The target is a cupin type-2 domain-containing protein from Bdellovibrio bacteriovorus, possibly just one domain of the full protein. The site covers strand residues, including H74, A79 to F81 and F99, and the neighbouring loops that carry D77 and D103 to E106.

Target sequence: MKIIKRAEFQHKQLSSQRTGEVFSRSVVLSELLGMQDVFVHHDIIVPGHRASSPHYHAEVEEFVFVIKGTATIHEGDEASFAKPGDCVVFFPQNENKHFVANDSNEDLEILVVSKSLNTVDVVY

The binder is a 117-residue nanobody, starting from: QVQLQESGGGLVQAGGSLRLSCKASGIISIIVKMTWYRQAPGKERELVALILRNRLTLTVDSVKGRFTISRDNVQNTVYLEMNNLKPEDTAVYYCNAFGGRNFANYWGQGTQVTVSS

Predicted complex (target, then binder):
């Protein structure tokens, strides 16, 4: 078995190369653990930011688990909140683009899990 | 296109109440989220409260219990009821609407709220 401790997480600031928009601070846990079949990352989203640009996936299901804070979950013309312990799924080939935002005044922490692919699966 | 018209600001004594209104017009069916922000002089704009299309709301802790966001779908108007006002609530209050396929933000011009001691 492999174990990494929370203190070993080294988040990197993500941003849009196209717009310069600041997104989440992210660590790819699956990479640190040497996982092959499952992609896992831990994200911290500060107040007023979102985790990504609006997008959808061609092939993968994307699972989101809320660890701390309140997420605003967007998909197409719909939105709702997710609180600590809540789970969200985004299904592939849903052209209603989705993203996760932090509209609160506290940090949002989420775990994101999907199937690993060798190719880019995200459509903007 | 969405247009927002804010109203209801003014001068009030501490402990008083105001109701802000934000009337949306244009292609309002695209609006997913409406938010009240405020900006005091020399400070950054901060979120106060928001309401989603499904009527779920979020209010920041500093005003929780004193401010209430609501909406009237017939008049396409979002309200901010502000009770027990304090001098620190003094700011320009802005309405924002978010939505559409381009995920656009639409802003009102702001309304001044001044709370005297």
């Amino acid at each position: 078995m492999k174990i990494i401790k929370r203190a070993e997480f080294q988040h990197k600031q993500l941003s849009s190369q196209r717009t310069g928009e600041v997104f989440s601070r992210s660590v790819v846990l699956s990479e640190l653990l040497g996982m092959q079949d499952v992609f896992v990352h831990h994200d911290i989203i500060v107040p007023g930011h979102r985790a990504s640009s609006p997008h959808y996936h061609a092939e993968v299901e994307e699972f989101v688990f809320v660890i701390k804070g309140t997420a605003t979950i967007h998909e197409g013309d719909e939105a709702s909140f997710a609180k600590p312990g809540d789970c969200v799924v985004f299904f592939p080939q849903n052209e209603n683009k989705h993203f996760v935002a932090n509209d609160s005044n506290e940090d949002l922490e989420i775990l994101v899990v999907s199937k690993s692919l060798n190719t880019v699966d995200v459509v903007y | 296109q969405v247009q927002l018209q804010e109203s209801g600001g003014g001068l009030v004594q501490a402990g008083g109440s105001l109701r802000l209104s934000c009337k949306a017009s244009g292609i309002i069916s695209i609006i997913v989220k409406m938010t009240w922000y405020r900006q005091a002089p020399g400070k950054e704009r901060e979120l106060v409260a928001l309401i989603l299309r499904n009527r779920l709301t979020l209010t920041v802790d500093s005003v929780k219990g004193r401010f209430t966001i609501s909406r009237d779908n017939v008049q396409n108007t979002v309200y901010l009821e502000m009770n027990n006002l304090k001098p620190e609530d003094t700011a320009v209050y802005y309405c924002n609407a978010f939505g559409g396929r381009n995920f656009a933000n639409y802003w009102g011009q702001g309304t001044q709220v001044t709370v005297s001691s």

Numbering runs sequentially along each chain, without an antibody scheme. All structures and binding effects here are predictions from modelled interfaces, not measurements. Each trial makes substitutions in the binder and is compared with the reference, the best design so far.

## Trial 1: positions 52 and 54

The substitutions are L to Y at position 52 and N to Y at position 54, both in CDR2. L52 rests on the target's A79, S80 and F81, while N54 hydrogen bonds to the A79 backbone. If tested, the pair should come out far behind the reference. The model cannot place the variant reliably. Two large rings may crowd this strand, but their effects cannot be separated here.

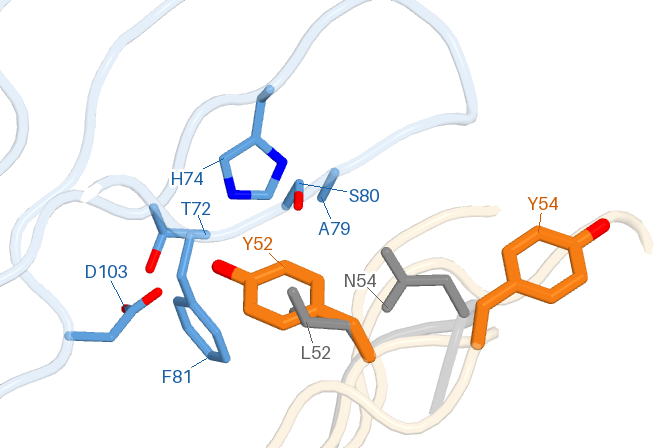
Y at positions 52 and 54 is overlaid on the earlier pose near A79, S80 and F81, with old side chains gray, new ones orange and target residues blue. In every panel, a dashed line is a polar contact in that particular model; the description keeps to bonds found in a majority of the models.

## Trial 2: position 57

Next is T to G at position 57 in CDR2, where the threonine only grazes the target's F81. In the model, this renders the binder less sticky. G57 makes no lasting contact and the pose shifts, taking binder V60 off target N105 and binder D61 away from the like-charged E106. Glycine may loosen the backbone between L56 and L58, which both touch the target.

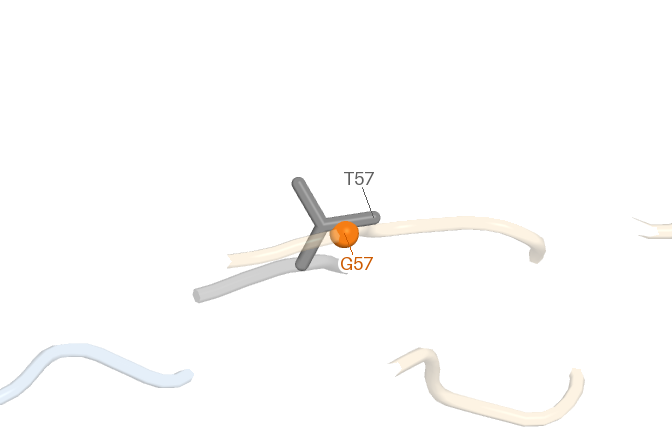
T to G at position 57 is shown with the old binder overlaid on the new pose, with no target residue near enough to draw.

## Trial 3: positions 32 and 52

This trial combines V to K at position 32 with L to V at position 52. V32, in CDR1, touches the target's D77 and A79, and L52 covers A79 to F81. Introducing both lowers predicted affinity sharply, and no dependable pose emerges. Lysine might seem a good partner for D77, but it may be too long here, or valine too short at 52.

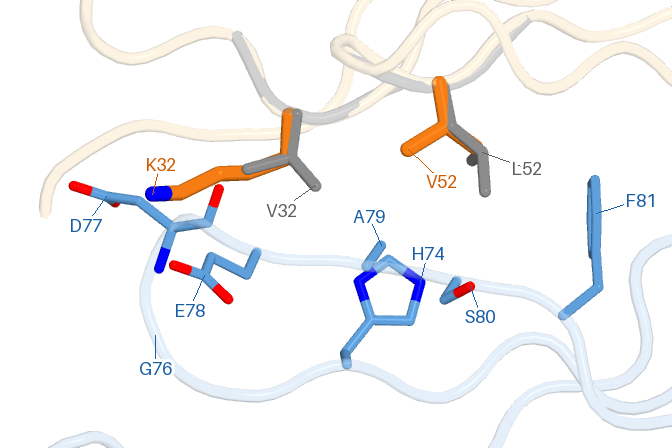
K at position 32 and V at position 52 are overlaid on the earlier pose beside target residues G76 to F81.

## Trial 4: positions 54 and 58

Here we have N to S at position 54 and L to I at position 58. N54 bonds to the target's A79 backbone, and L58, also in CDR2, sits against T70, F81 and S104. This variant should land well behind the reference, and its placement is uncertain. Both look conservative, yet serine has less reach and isoleucine branches closer to the backbone. Either could spoil a close fit.

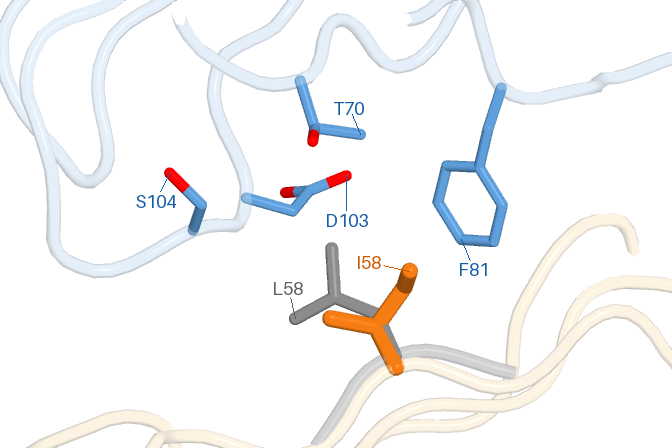
L to I at position 58 is overlaid on the earlier pose near target T70, F81 and S104.

## Trial 5: positions 53 and 58

The changes are R to N at position 53 and L to K at position 58. R53 in CDR2 leans on the target's D77, and L58 on T70, F81 and S104. The modelled binder becomes much less sticky and finds no convincing pose. Removing a positive charge beside an aspartate and adding one beside a phenylalanine are both plausible costs.

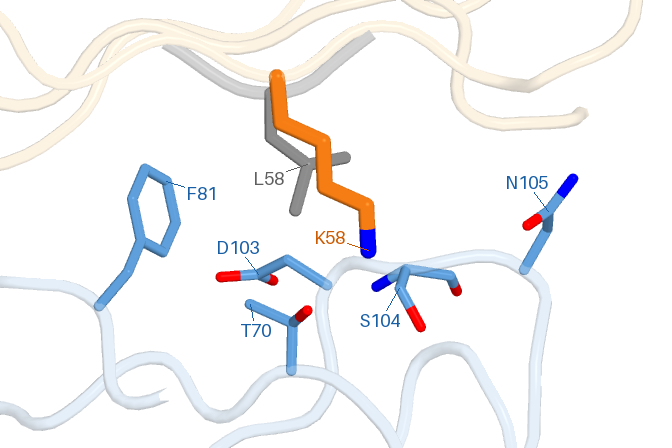
L to K at position 58 is overlaid on the earlier pose among target T70, F81 and D103 to N105.

## Trial 6: positions 32 and 57

Now take V to F at position 32 and T to Y at position 57. V32 meets the target's D77 and A79, while T57 just brushes F81. Together they cut predicted affinity heavily, leaving the docking unresolved. There may be too little room for an aromatic ring at one or both positions.

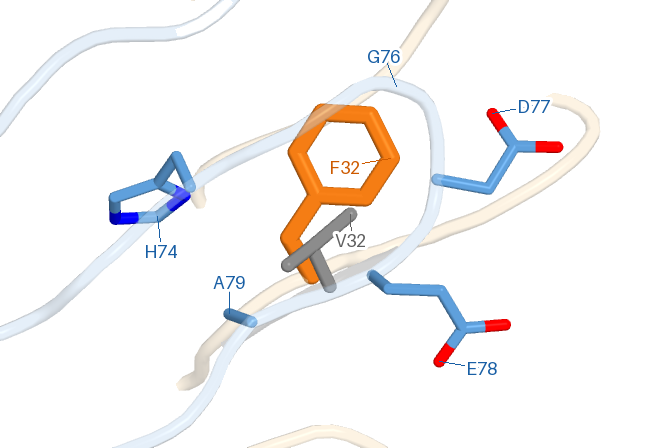
V to F at position 32 is shown near target H74, D77 and A79.

## Trial 7: position 30

This one is I to S at position 30, a CDR1 residue with no consistent target contact. If tested, it should come out about level with the reference, which stays in place. S30 makes slight contact with the target's D77. The position probably lies at the rim, where a small polar residue serves about as well as a hydrophobic one.

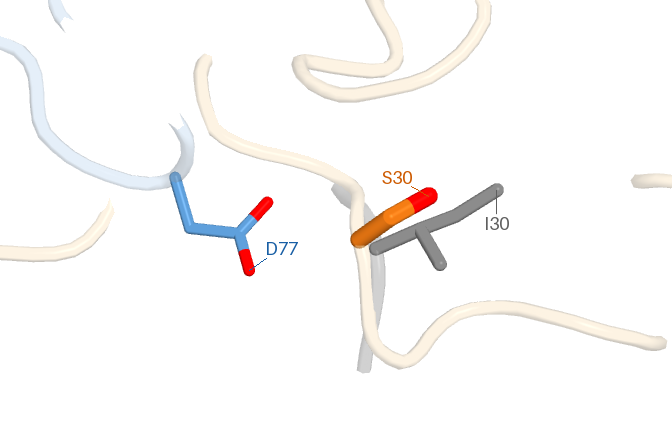
I to S at position 30 is shown beside target D77.

## Trial 8: positions 33 and 58

The pair is K to Q at position 33 and L to S at position 58. K33 in CDR1 lies against the target's H74 and forms a salt bridge with D103, while L58 covers T70, F81 and S104. The prediction is a far less sticky binder, with no trustworthy pose. Glutamine cannot form the salt bridge and serine offers little nonpolar surface, so either loss could be responsible.

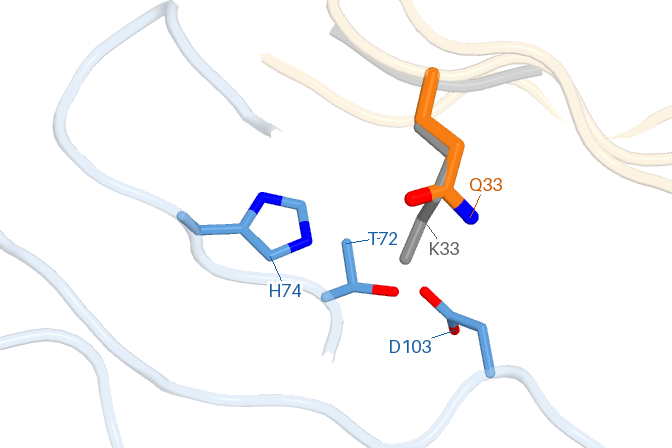
K to Q at position 33 is overlaid on the earlier pose near target T72, H74 and D103.

## Trial 9: position 58

L to R at position 58 is made alone, replacing the leucine that contacts the target's T70, F81 and S104. Predicted affinity falls steeply, and the model settles on no clear binding mode. The drop belongs to this position. Although the target's acidic D103 is nearby, the spot seems to suit a compact nonpolar group better than a long charged one.

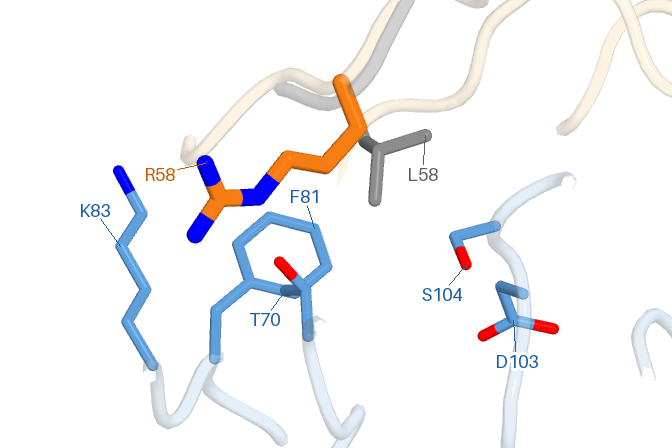
L to R at position 58 is overlaid on the earlier pose near target T70, F81, K83 and D103.

## Trial 10: positions 33 and 58

These substitutions are K to T at position 33 and L to V at position 58. They replace the lysine paired with target D103 and the leucine against F81. The variant is expected to finish far behind the reference, and it cannot be docked with confidence. Valine stays nonpolar but is shorter, and threonine loses both charge and reach. We cannot tell which matters more.

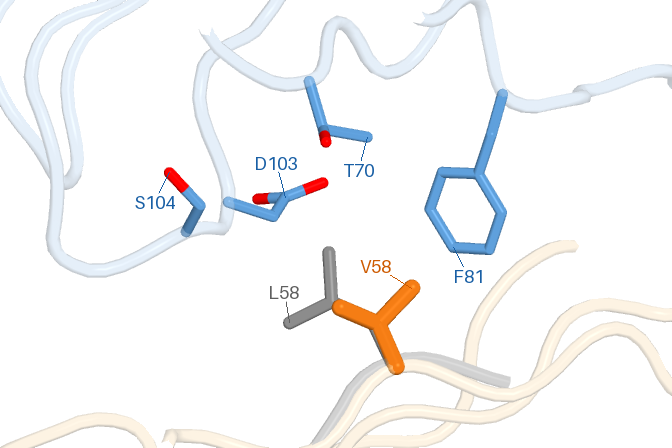
L to V at position 58 is overlaid on the earlier pose near target T70, F81 and S104.

## Trial 11: position 98

In CDR3, the substitution is F to I at position 98, where the ring touches the target's H74 and F99. The modelled binder is about as sticky as before, so the reference is kept. I98 holds no steady contact, but elsewhere binder I30 reaches target D77, R53 forms a salt bridge with E78, and F103 meets G76. These gains may offset the loss of the ring.

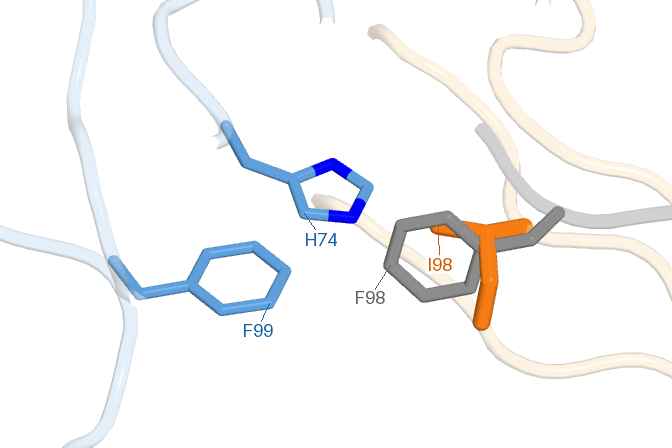
F to I at position 98 is shown beside target H74 and F99.

## Trial 12: position 54

N to Y at position 54 now appears alone, replacing the asparagine bonded to the target's A79 backbone. Introducing it greatly lowers predicted affinity and leaves the pose in doubt, so it could account for trial 1 by itself. With the serine variant also in mind, asparagine's length and amide geometry probably suit this strand edge.

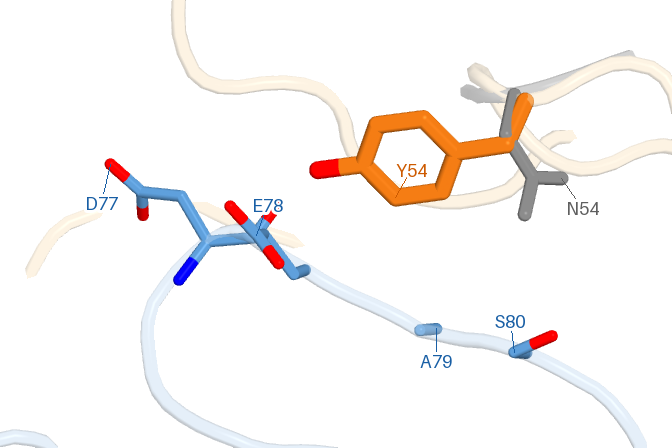
N to Y at position 54 is overlaid on the earlier pose along target D77 to S80.

## Trial 13: position 58

L to K at position 58 is tried singly, again at the contact with target T70, F81 and S104. It should come out far behind the reference, and no reliable complex is found. The drop in trial 5 therefore need not involve position 53. Taken together, the variants at 58 suggest that both leucine's nonpolar character and its shape matter, though only the charged ones are isolated.

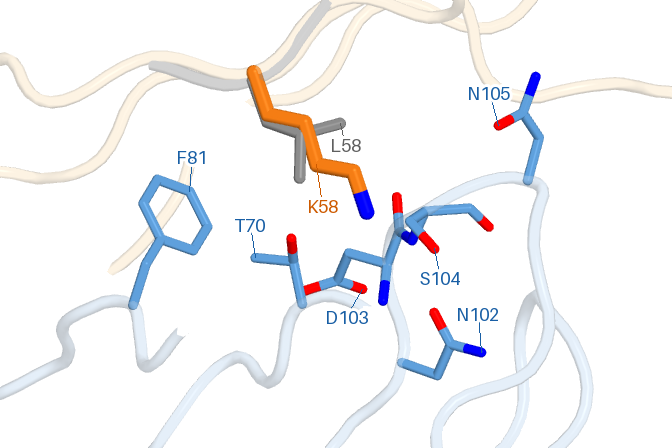
L to K at position 58 is overlaid on the earlier pose near target T70, F81 and N102 to N105.

## Trial 14: position 52

L to Y at position 52 is the only change, at the leucine lying over the target's A79 to F81. The model makes the binder much less sticky and cannot fix its position. Each half of trial 1 is thus damaging alone. Since the valine variant also fares poorly, albeit in a pair, the space may be closely matched to leucine.

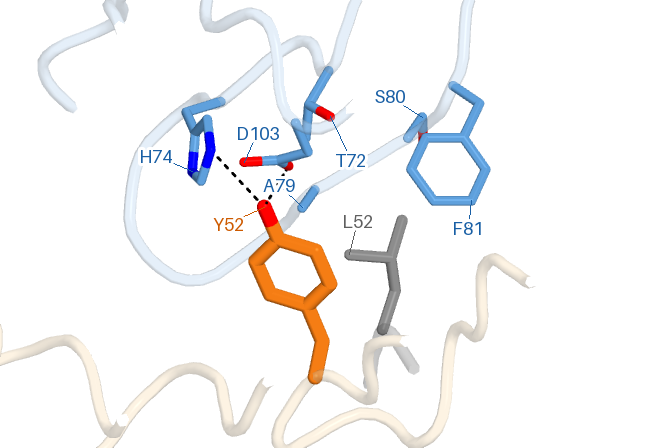
L to Y at position 52 is shown near target T72, H74 and A79 to F81.

## Trial 15: position 103

The substitution is F to R at binder position 103 in CDR3, whose ring rests on the target's P54 and F99. This lowers predicted affinity, though less drastically than the last three trials, and the pose is uncertain. Proline and phenylalanine make a nonpolar surface that probably suits a ring better than a charge, especially with the target's K97 nearby.

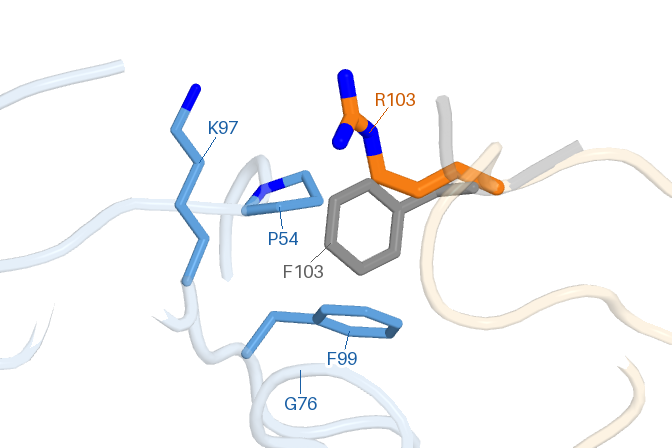
F to R at position 103 is shown near target P54, G76, K97 and F99.

## Trial 16: positions 53 and 98

This trial pairs R to H at position 53 with F to K at position 98. R53 touches the target's D77, and F98 touches H74 and F99. If tested, the variant should trail the reference badly, and the model offers no firm pose. Trial 11 suggests the ring at 98 is dispensable, so likelier causes are the new charge there or the loss of arginine beside an acidic loop.

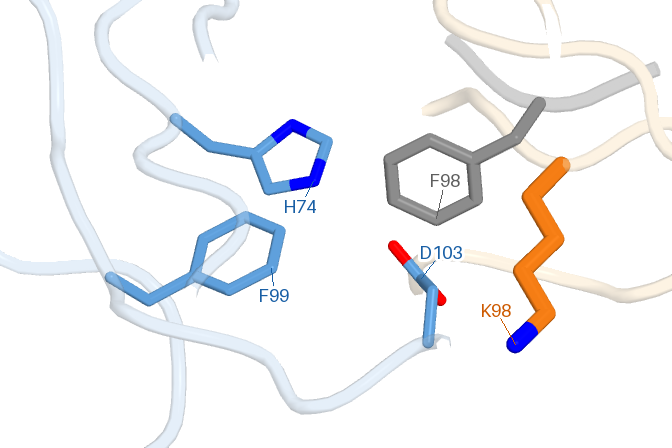
F to K at position 98 is shown near target H74, F99 and D103.

## Trial 17: positions 56 and 98

The substitutions are L to Q at position 56 and F to L at position 98. L56 in CDR2 rests on the target's F81, and F98 on H74 and F99. In the model, the pair renders the binder stickier, and this becomes the reference, with both substitutions carried forward.

Q56 still lies against F81 and adds hydrogen bonds to S80 and the F81 backbone, while L98 only skims H74. Binder I30 gains contact with target D77 and L52 with T72. Binder L47 moves from D103 to S104, and V60 leaves N105. Glutamine's amide is an appealing explanation, since it satisfies polar groups that leucine cannot, but neither substitution is tested alone.

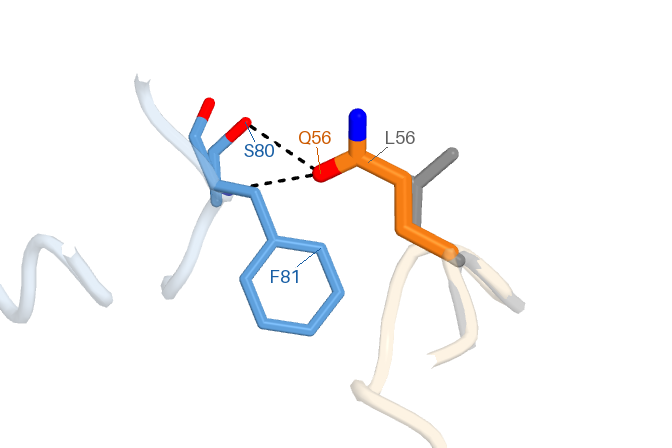
L to Q at position 56 is shown beside target S80 and F81.

## Trial 18: position 50

On that background comes L to V at position 50, a CDR2 residue against the target's F81 and D103. Introducing it raises predicted affinity, and it is carried forward. V50 keeps the same partners, while binder K33 gains a hydrogen bond and close contact with target H74, and V60 returns to N105. The smaller side chain may let its neighbours settle closer to the target.

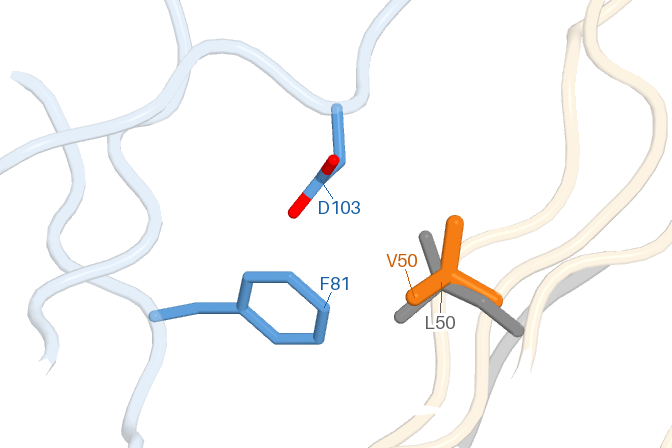
L to V at position 50 is shown beside target F81 and D103.

## What the target wants

The best design overall carries V50, Q56 and L98. It is predicted to bind far better than the start, although the modelled interface is only moderately certain.

Final sequence: QVQLQESGGGLVQAGGSLRLSCKASGIISIIVKMTWYRQAPGKERELVAVILRNRQTLTVDSVKGRFTISRDNVQNTVYLEMNNLKPEDTAVYYCNALGGRNFANYWGQGTQVTVSS

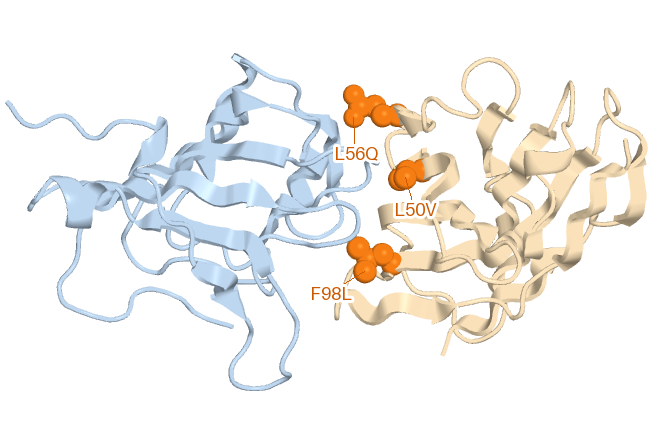
The whole final complex has the target in pale blue, the binder in pale orange and the changed side chains as orange spheres.

The predictions favor an interface built on CDR2, along the target's A79 to F81 strand. Around target F81, they prefer aliphatic binder residues of particular sizes: leucine at 52 and 58, and the smaller valine at 50. The strand's polar groups suit amides, with N54 bonding to A79 and Q56 to S80 and F81, although Q56 is only seen alongside L98.

In the final model, binder K33 pairs with target D103 and R53 with E78, while V32 touches D77. These are worth keeping, but the evidence is weaker because they are only changed in pairs. In CDR3, the predictions favor F103 against target P54, G76 and F99. Position 98 tolerates isoleucine or leucine, and position 30 accepts serine.

The modelled results argue against tyrosine at 52 or 54, positive charge at 58 or 103, and glycine at 57. The target's acidic patches alone do not justify adding lysine or arginine, since every variant that introduces one is predicted to bind less well.